The surface covered by this binder consists mainly of two strand segments and their flanking residues, on a gamma-butyrobetaine hydroxylase-like N-terminal domain-containing protein from Planctomycetota. The binder is a nanobody, numbered sequentially along its chain, as is the target. All structures and binding outcomes here are computed, and none has been measured.

Target: MSASPIDIRALRDESRFEFVWPGGETTTLPFRFLRGRCPCANCVSENTGERLVGPEDVPADIAPVSLDTAGNYALKIGWSDNHDTGLFTWTYLKQLAHEHSQNQ

Starting nanobody: QVQLVESGGGLVQAGGSLRLSCAASGAIDGIQLMTWFRQAPGKEREFVAAVPWGLDGTTYLPSVKGRFTISRDNAKNTVYLQMSSLKPEDTAVYYCGGIESLLGKSPEKYKYWGQGTQVTVSS

Folding the sequences together gives this model.
């Protein structure tokens, strides 16, 4: 559903990503929040859908160490805890950004 | 003000190597990505390679992947393009650009450019 972002910024001094979406909407995702919502099979049970690795399990100083796009639909992020198995679709990233903004 | 200064261009035979440098200075705090573009006579400026400032994740034009390597030296605020196995079709003016986004393949988005350095590959 969501188109790819126009811009992505990694604001390392503030430990957050910033995304600019088509139409000009800007969203933010803290590194730890995003890492704690990794959707991969190591973080979310294939059998039950239960979250296996959540925010309490993520180091407080977590940071991205690499970034790559997967086709036109997702972002692959490598993390400083050596976790790199998650694909974050643009739809999921936008959903998470709205969830984060609602909890502020 | 961001200032970008390129060096390292020249004439080289096919199969040869060159290393381009781009030194960045001034108000560079907002730069997220440093990028090399090239422009052959009569062509549009073409993306070649990019490296993020402060994290890994280099990107390459497919026709140069495996032959060119982009890298950075954070202490010197300098980006390099190591070019190997050069071909006549690599002949172009090479430009360094800086942008405040990690998405930087479109030259139209760039505000900061170097002066360009000529690379000529003879057969």
């Amino acid at each position: 559903m969501s188109a790819s972002p126009i811009d992505i910024r990694a604001l390392r001094d503030e430990s957050r990503f910033e995304f600019v979406w088509p139409g000009g909407e800007t969203t933010t995702l803290p590194f730890r929040f995003l890492r704690g919502r990794c959707p991969c099979a190591n973080c979310v049970s294939e059998n039950t859908g239960e979250r296996l690795v959540g925010p309490e399990d993520v180091p407080a100083d977590i940071a991205p160490v690499s970034l790559d796009t997967a086709g036109n639909y997702a972002l692959k992020i490598g993390w400083s805890d050596n976790h790199d198995t998650g694909l974050f679709t643009w739809t999921y990233l936008k959903q998470l950004a709205h969830e984060h903004s609602q909890n502020q | 003000q961001v200032q970008l200064v390129e060096s390292g261009g020249g004439l080289v035979q096919a199969g040869g190597s060159l290393r381009l440098s781009c030194a960045a200075s001034g108000a560079i705090d907002g730069i997220q990505l440093m990028t090399w573009f090239r422009q052959a006579p009569g062509k549009e400026r073409e993306f070649v390679a990019a490296v993020p400032w402060g994290l890994d994740g280099t990107t390459y034009l497919p026709s140069v992947k495996g032959r060119f390597t982009i890298s950075r030296d954070n202490a010197k605020n300098t980006v390099y393009l190591q070019m190997s196995s050069l071909k006549p079709e690599d002949t172009a003016v090479y430009y360094c650009g800086g942008i405040e986004s990690l998405l930087g393949k479109s030259p139209e988005k760039y505000k900061y450019w170097g002066q360009g350095t000529q690379v000529t590959v003879s057969s």

The target's strands span I6 to L11 and V65 to L67, with P5 and P64 in adjoining loops and R12 in a helix. Every edit is to the nanobody and is made on the incumbent, the best design so far.

## Design 1: G54Y

G54, in CDR2, only grazes target R12. If the starting nanobody acquires G54Y, which way does binding move?

Result: Upward, the prediction says. Y54 packs against R12, probably because a broad ring can lie along an arginine side chain where glycine offers almost no surface. This design becomes the incumbent.

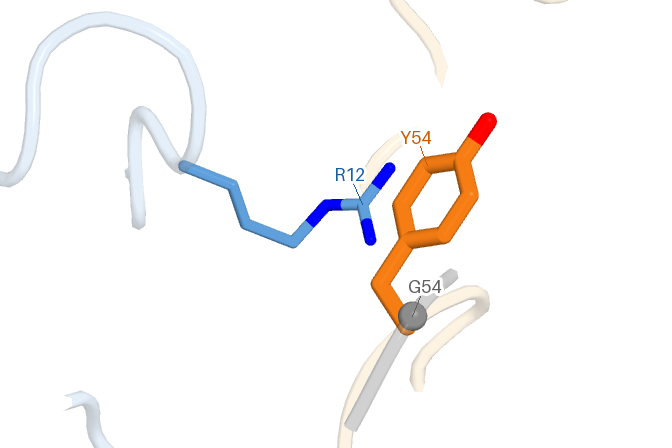
G54Y beside target R12, with the old side chain gray, the new one orange and target residues blue. Throughout, dashed lines are the polar contacts of just the one model drawn; the text follows the consensus of the predictions, so the two can differ.

## Design 2: L102Y

L102, in CDR3, makes a backbone-to-backbone hydrogen bond with target I8 and packs on I8 and R9. True or false: with L102Y, the nanobody binds less well than the incumbent.

Result: False; it is predicted to bind about as well. Y102 keeps the bond and the I8 packing, and trades R9 for target A10 and L67. The site seems to accept a ring without rewarding it. L102 stays.

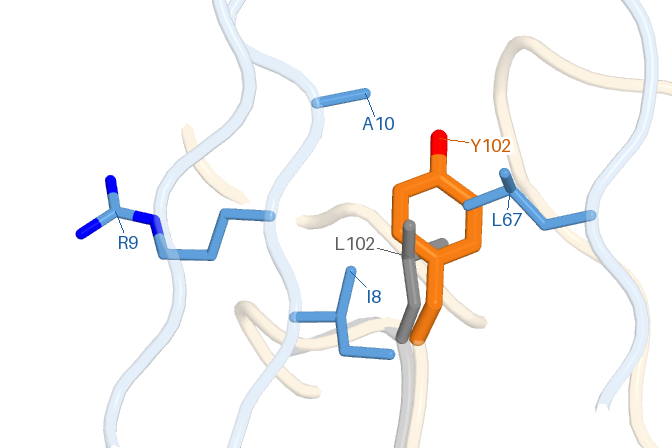
L102Y with target I8, R9, A10 and L67.

## Design 3: S101N

S101, in CDR3, packs on target D7 and hydrogen-bonds to both D7 and the I8 backbone. Would S101N impair recognition of the target?

Result: Yes, predicted recognition is impaired. N101 keeps those contacts and adds a bond to the target's I6 backbone, but binder K109 loses its salt bridge with D7. The larger amide may crowd a spot that serine fits neatly. S101 stays.

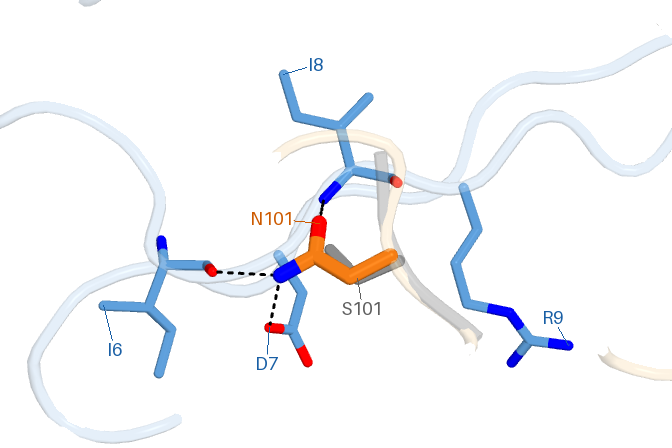
S101N with target I6, D7, I8 and R9.

## Design 4: D56E + L103I

D56, in CDR2, pairs its backbone with that of target V65, while L103, in CDR3, packs on target P5, D7 and I8. Does D56E + L103I make the nanobody stickier?

Result: Yes, stickier by prediction. E56 bonds to the backbones of both V65 and L67 and packs on target S66, while I103 rests on I6, D7 and I8. Longer pairing along the strand could explain the gain, but neither edit is tested alone. Both enter the incumbent.

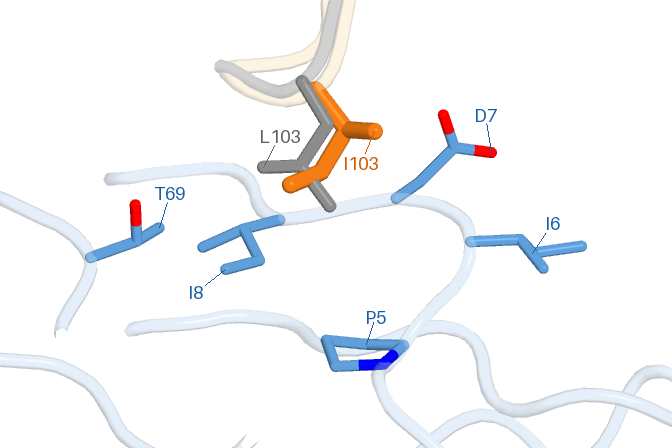
L103I with target P5, I6, D7, I8 and T69.

## Design 5: E56R

E56 holds target V65 and L67 through its backbone and leans on S66. The claim is that the E56R variant and the incumbent bind about equally. True or false?

Result: True, as modelled. R56 makes the same contacts despite its opposite charge, which suggests that charge matters little at this backbone-paired position. E56 stays.

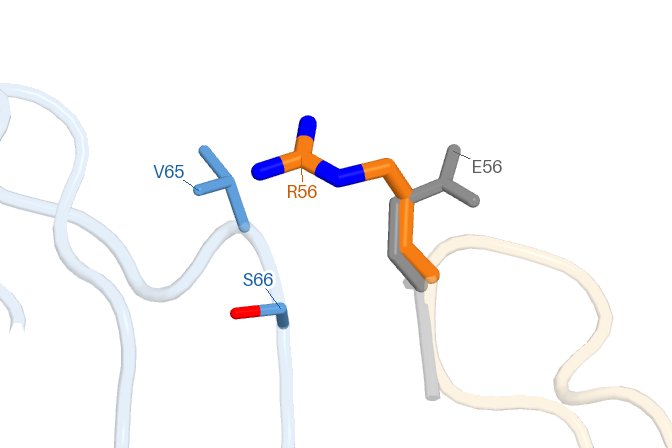
E56R with target V65 and S66.

## Design 6: L102E

In the incumbent, L102 bonds to the backbone of target I8 and packs on that residue. Suppose it acquires L102E: where does binding go?

Result: Downward, most likely. E102 keeps both contacts and reaches target L67, and binder E100 gains a backbone hydrogen bond to target R9. However, binder E56 loses its S66 packing and its bond to L67. A carboxylate probably sits poorly beside the hydrophobic I8 and L67. The edit is dropped.

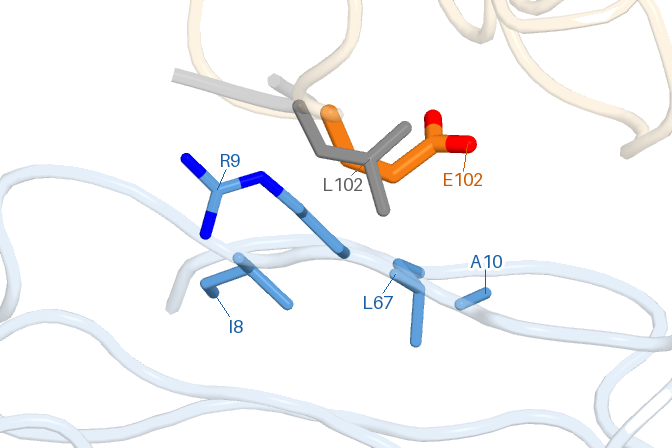
L102E with target I8, R9, A10 and L67.

## Design 7: G57A + I103T

G57, in CDR2, just brushes target L67 and D68, and I103 packs on target I6, D7 and I8. True or false: G57A + I103T leaves the nanobody binding less well.

Result: True; predicted binding is far worse, and no reliable pose emerges. Alanine may restrict a loop that needs glycine, or threonine may supply too little hydrophobic surface. The effects cannot be separated, and neither edit is kept.

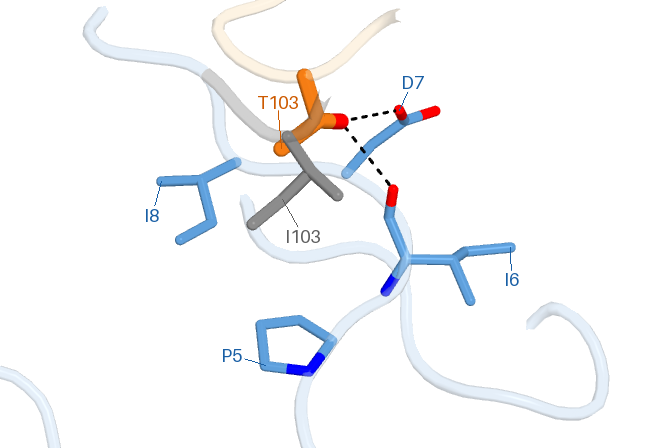
I103T with target P5, I6, D7 and I8.

## Design 8: E56W

E56 pairs with the target backbone at V65 and L67 and packs on S66. Is it true that E56W would impair recognition?

Result: True, recognition is expected to suffer. W56 makes the same contacts, so these do not explain the loss. A bulky, rigid ring may fit less easily than flexible glutamate or arginine. E56 stays.

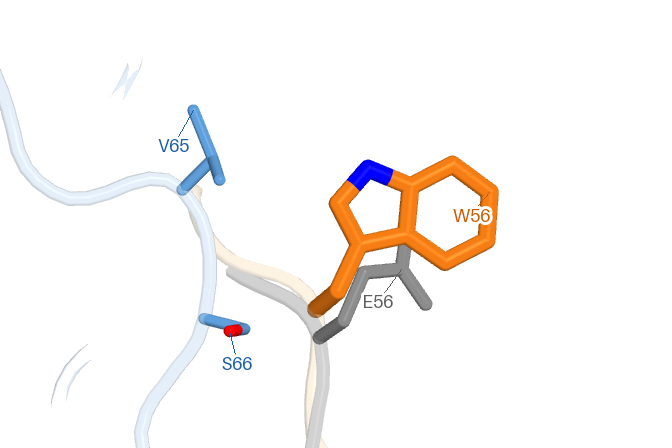
E56W with target V65 and S66.

## Design 9: G57K + S101N

G57 lies lightly against target L67 and D68, while S101 bonds to target D7 and the I8 backbone. Is the nanobody stickier with G57K + S101N?

Result: No, it is predicted to be far less sticky. K57 packs on target S66 and forms a salt bridge with D68, and N101 again adds a bond to the I6 backbone. Meanwhile binder E56 loses S66 and L67, and binder I103 loses D7. S101N is unfavorable alone in design 3, and lysine may add to the cost by disturbing the neighboring strand pairing. Both edits are dropped.

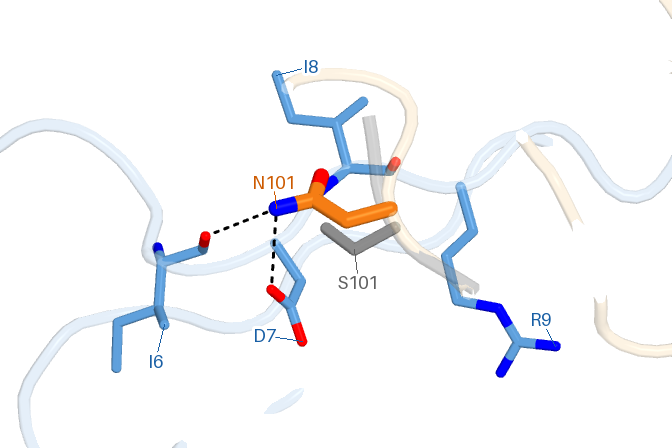
S101N with target I6, D7, I8 and R9.

## Design 10: L55Y + S101D

L55, in CDR2, packs on target P64, V65 and L67, and S101 hydrogen-bonds to target D7. True or false: the L55Y + S101D variant binds about as well as the incumbent.

Result: False; the variant is computed to bind worse. Y55 adds target A10 and R12 to leucine's contacts, binder Q32 gains packing on A10, and binder L102 reaches L67. D101, though, loses the hydrogen bond to D7 and sets one negative charge beside another. Repulsion is a plausible cause, although two edits are involved. Neither is kept.

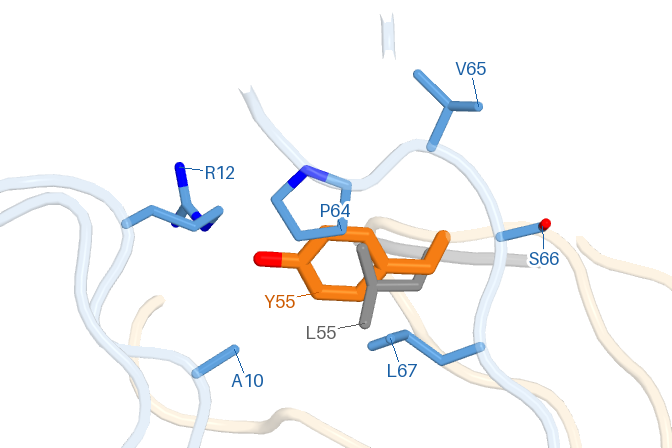
L55Y with target A10, R12, P64, V65, S66 and L67.

## Design 11: L55Y + L102F

L55 rests on target P64, V65 and L67, and L102 packs on and bonds to target I8. If the incumbent takes on L55Y + L102F, which way does binding shift?

Result: Probably nowhere; the prediction stays flat. Y55 again adds A10 and R12, while F102 keeps I8 and spreads to target L67, D68, T69 and L75. Wider contact brings no evident gain. Since L55Y is tolerated here, S101D looks the likelier cause of the loss in design 10. The incumbent stands.

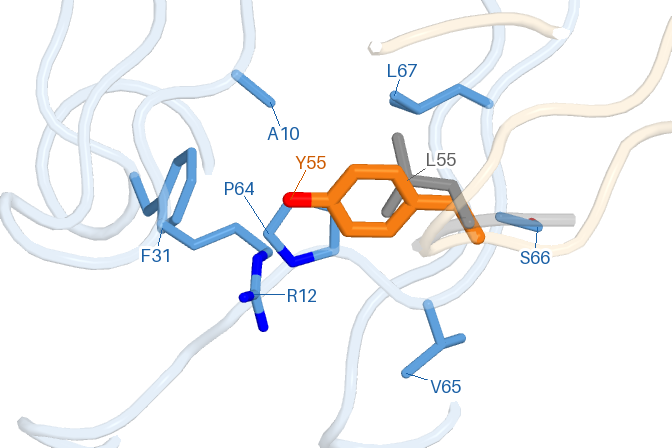
L55Y with target A10, R12, F31, P64, V65, S66 and L67.

## Design 12: L55P

L55 covers target P64, V65 and L67. True or false: with L55P, the nanobody no longer matches the incumbent's binding strength.

Result: It is predicted to bind better, so the suggestion of a loss is false. P55 keeps those contacts and adds target S66. Its neighbor Y54 now packs on target A10 and P64 and hydrogen-bonds to the P64 backbone. Proline may hold CDR2 in a shape that seats the tyrosine more fully. L55P joins the incumbent.

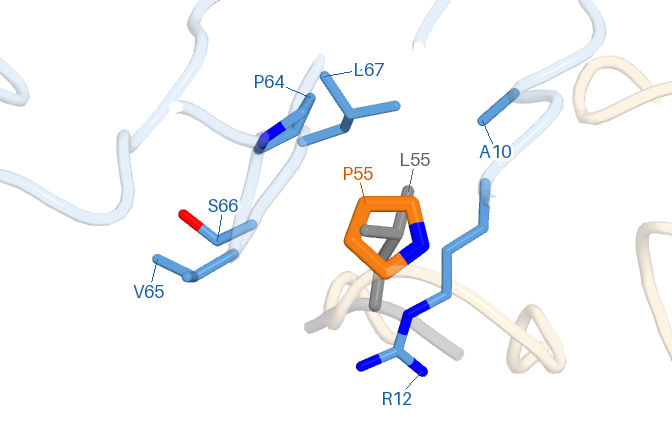
L55P with target A10, R12, P64, V65, S66 and L67.

## Design 13: P55Y

P55 packs along the target from P64 to L67. Consider the statement that P55Y would impair recognition. Is it true?

Result: Not true; predicted recognition holds steady. Y55 gives up S66 but reaches target A10 and R12, while binder Y54 loses its contacts with A10 and P64. One tyrosine apparently compensates for what the other surrenders. P55 stays.

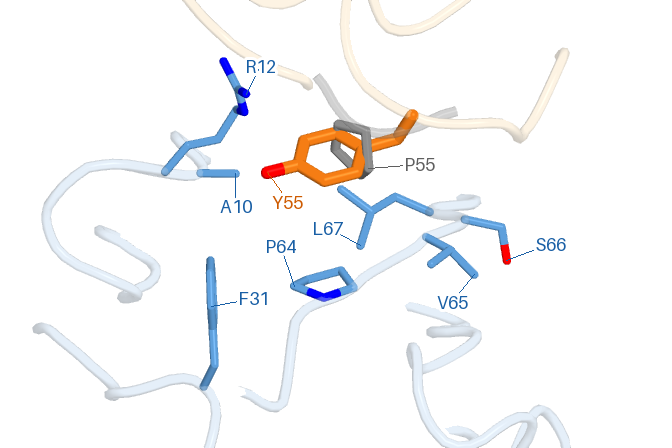
P55Y with target A10, R12, F31, P64, V65, S66 and L67.

## Design 14: Q32V + S101K

Q32, in CDR1, packs on target R9 and bonds to the A10 backbone, while S101 bonds to target D7 and the I8 backbone. Does Q32V + S101K make for a stickier binder?

Result: No, far less sticky by prediction, with no dependable pose. Valine cannot form a side-chain hydrogen bond, and lysine may be too long for serine's place despite a charge that complements D7. Either could be responsible, and both are dropped.

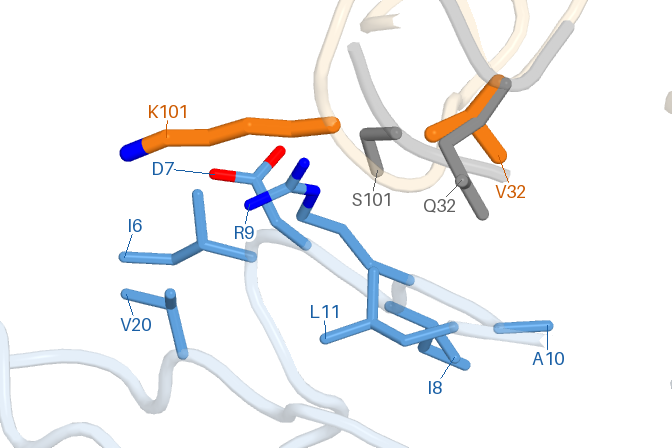
Q32V + S101K laid onto the incumbent's pose, with target I6 to L11 and V20.

## Design 15: L102D

L102 meets target I8 through both packing and backbone pairing. The claim is that the L102D variant binds about as well as the incumbent. True or false?

Result: False; it is predicted to bind far worse and finds no trustworthy pose. Leucine and aromatic rings are tolerated here while both acids fare badly, so the site probably needs hydrophobic character. Aspartate, shorter than glutamate, would hold its charge closer to the paired backbones. L102 stays.

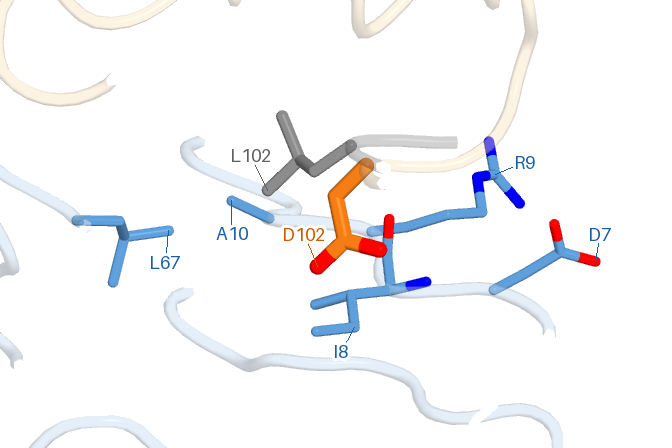
L102D laid onto the incumbent's pose, with target D7, I8, R9, A10 and L67.

## Design 16: Y54V

Y54 packs on target A10, R12 and P64 and bonds to the P64 backbone. Were the incumbent to acquire Y54V, how would binding move?

Result: Sharply downward, by prediction, and the model cannot place the nanobody with confidence. Valine presumably lacks the reach to span these residues, and it has no hydroxyl for hydrogen bonding. Y54 stays.

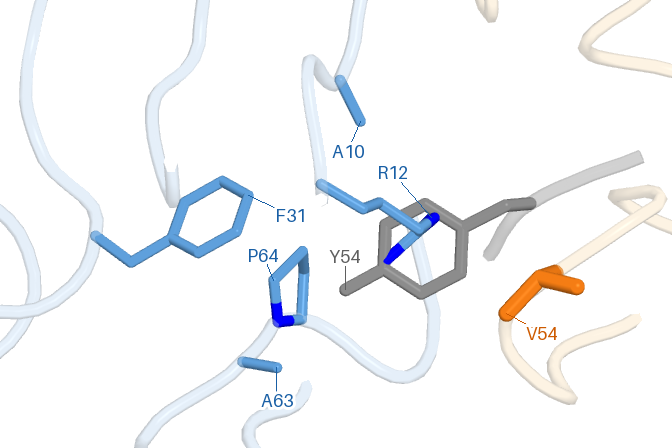
Y54V with target A10, R12, F31, A63 and P64.

## Design 17: K109E

K109, in CDR3, forms a salt bridge with target D7 and bonds to the target's I6 backbone. True or false: K109E weakens binding relative to the incumbent.

Result: False; predicted binding is about the same. E109 makes no lasting contact, but binder K105 takes over both interactions, which probably masks the loss. K109 stays.

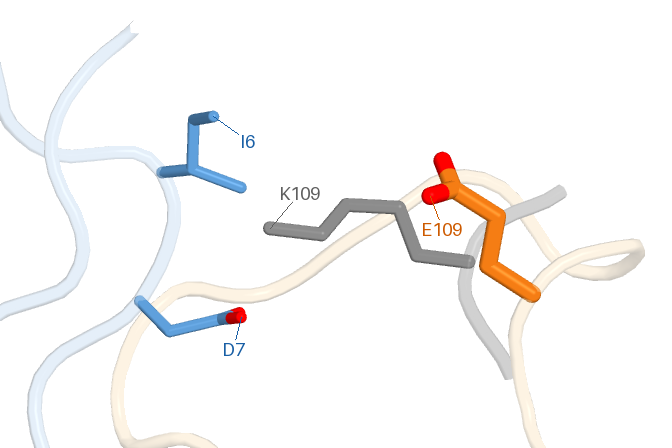
K109E with target I6 and D7.

## What the target wants

The best design overall is design 12, carrying G54Y + L55P + D56E + L103I. It has a confidently modelled interface and is predicted to bind far better than the starting nanobody.

Final nanobody: QVQLVESGGGLVQAGGSLRLSCAASGAIDGIQLMTWFRQAPGKEREFVAAVPWYPEGTTYLPSVKGRFTISRDNAKNTVYLQMSSLKPEDTAVYYCGGIESLIGKSPEKYKYWGQGTQVTVSS

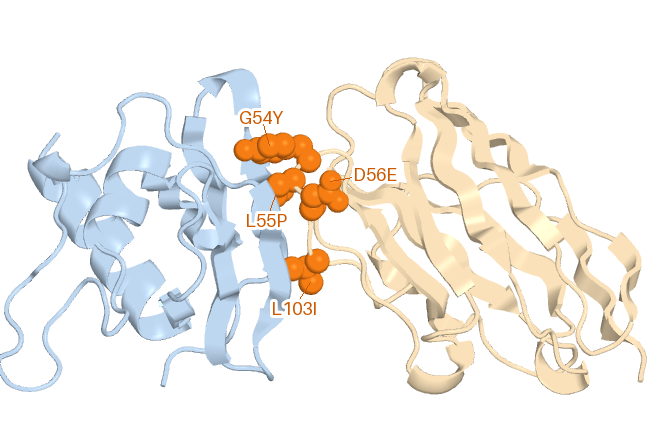
The final complex, with the target pale blue, the binder pale orange and side chains that differ from the start as orange spheres.

The predictions favor backbone pairing with both target strands, from binder position 56 to V65 and L67 and from position 102 to I8. In CDR2, they favor tyrosine at 54 against target A10, R12 and P64, followed by proline at 55, where tyrosine does comparably. Position 56 accepts a long, flexible side chain of either charge.

In CDR3, they favor a small polar serine at 101 beside target D7, leucine or an aromatic ring at 102, and hydrophobic packing at 103, supplied here by isoleucine. A lysine bridges to D7 from 109, or from 105 in its absence. Binder Q32 and G57 are prudent to retain, though their replacements appear only in paired edits.

The predictions disfavor valine at 54, tryptophan at 56, asparagine and probably either charge at 101, and acids at 102. Extra contacts alone are a poor guide, particularly when they come at the expense of the strand pairing.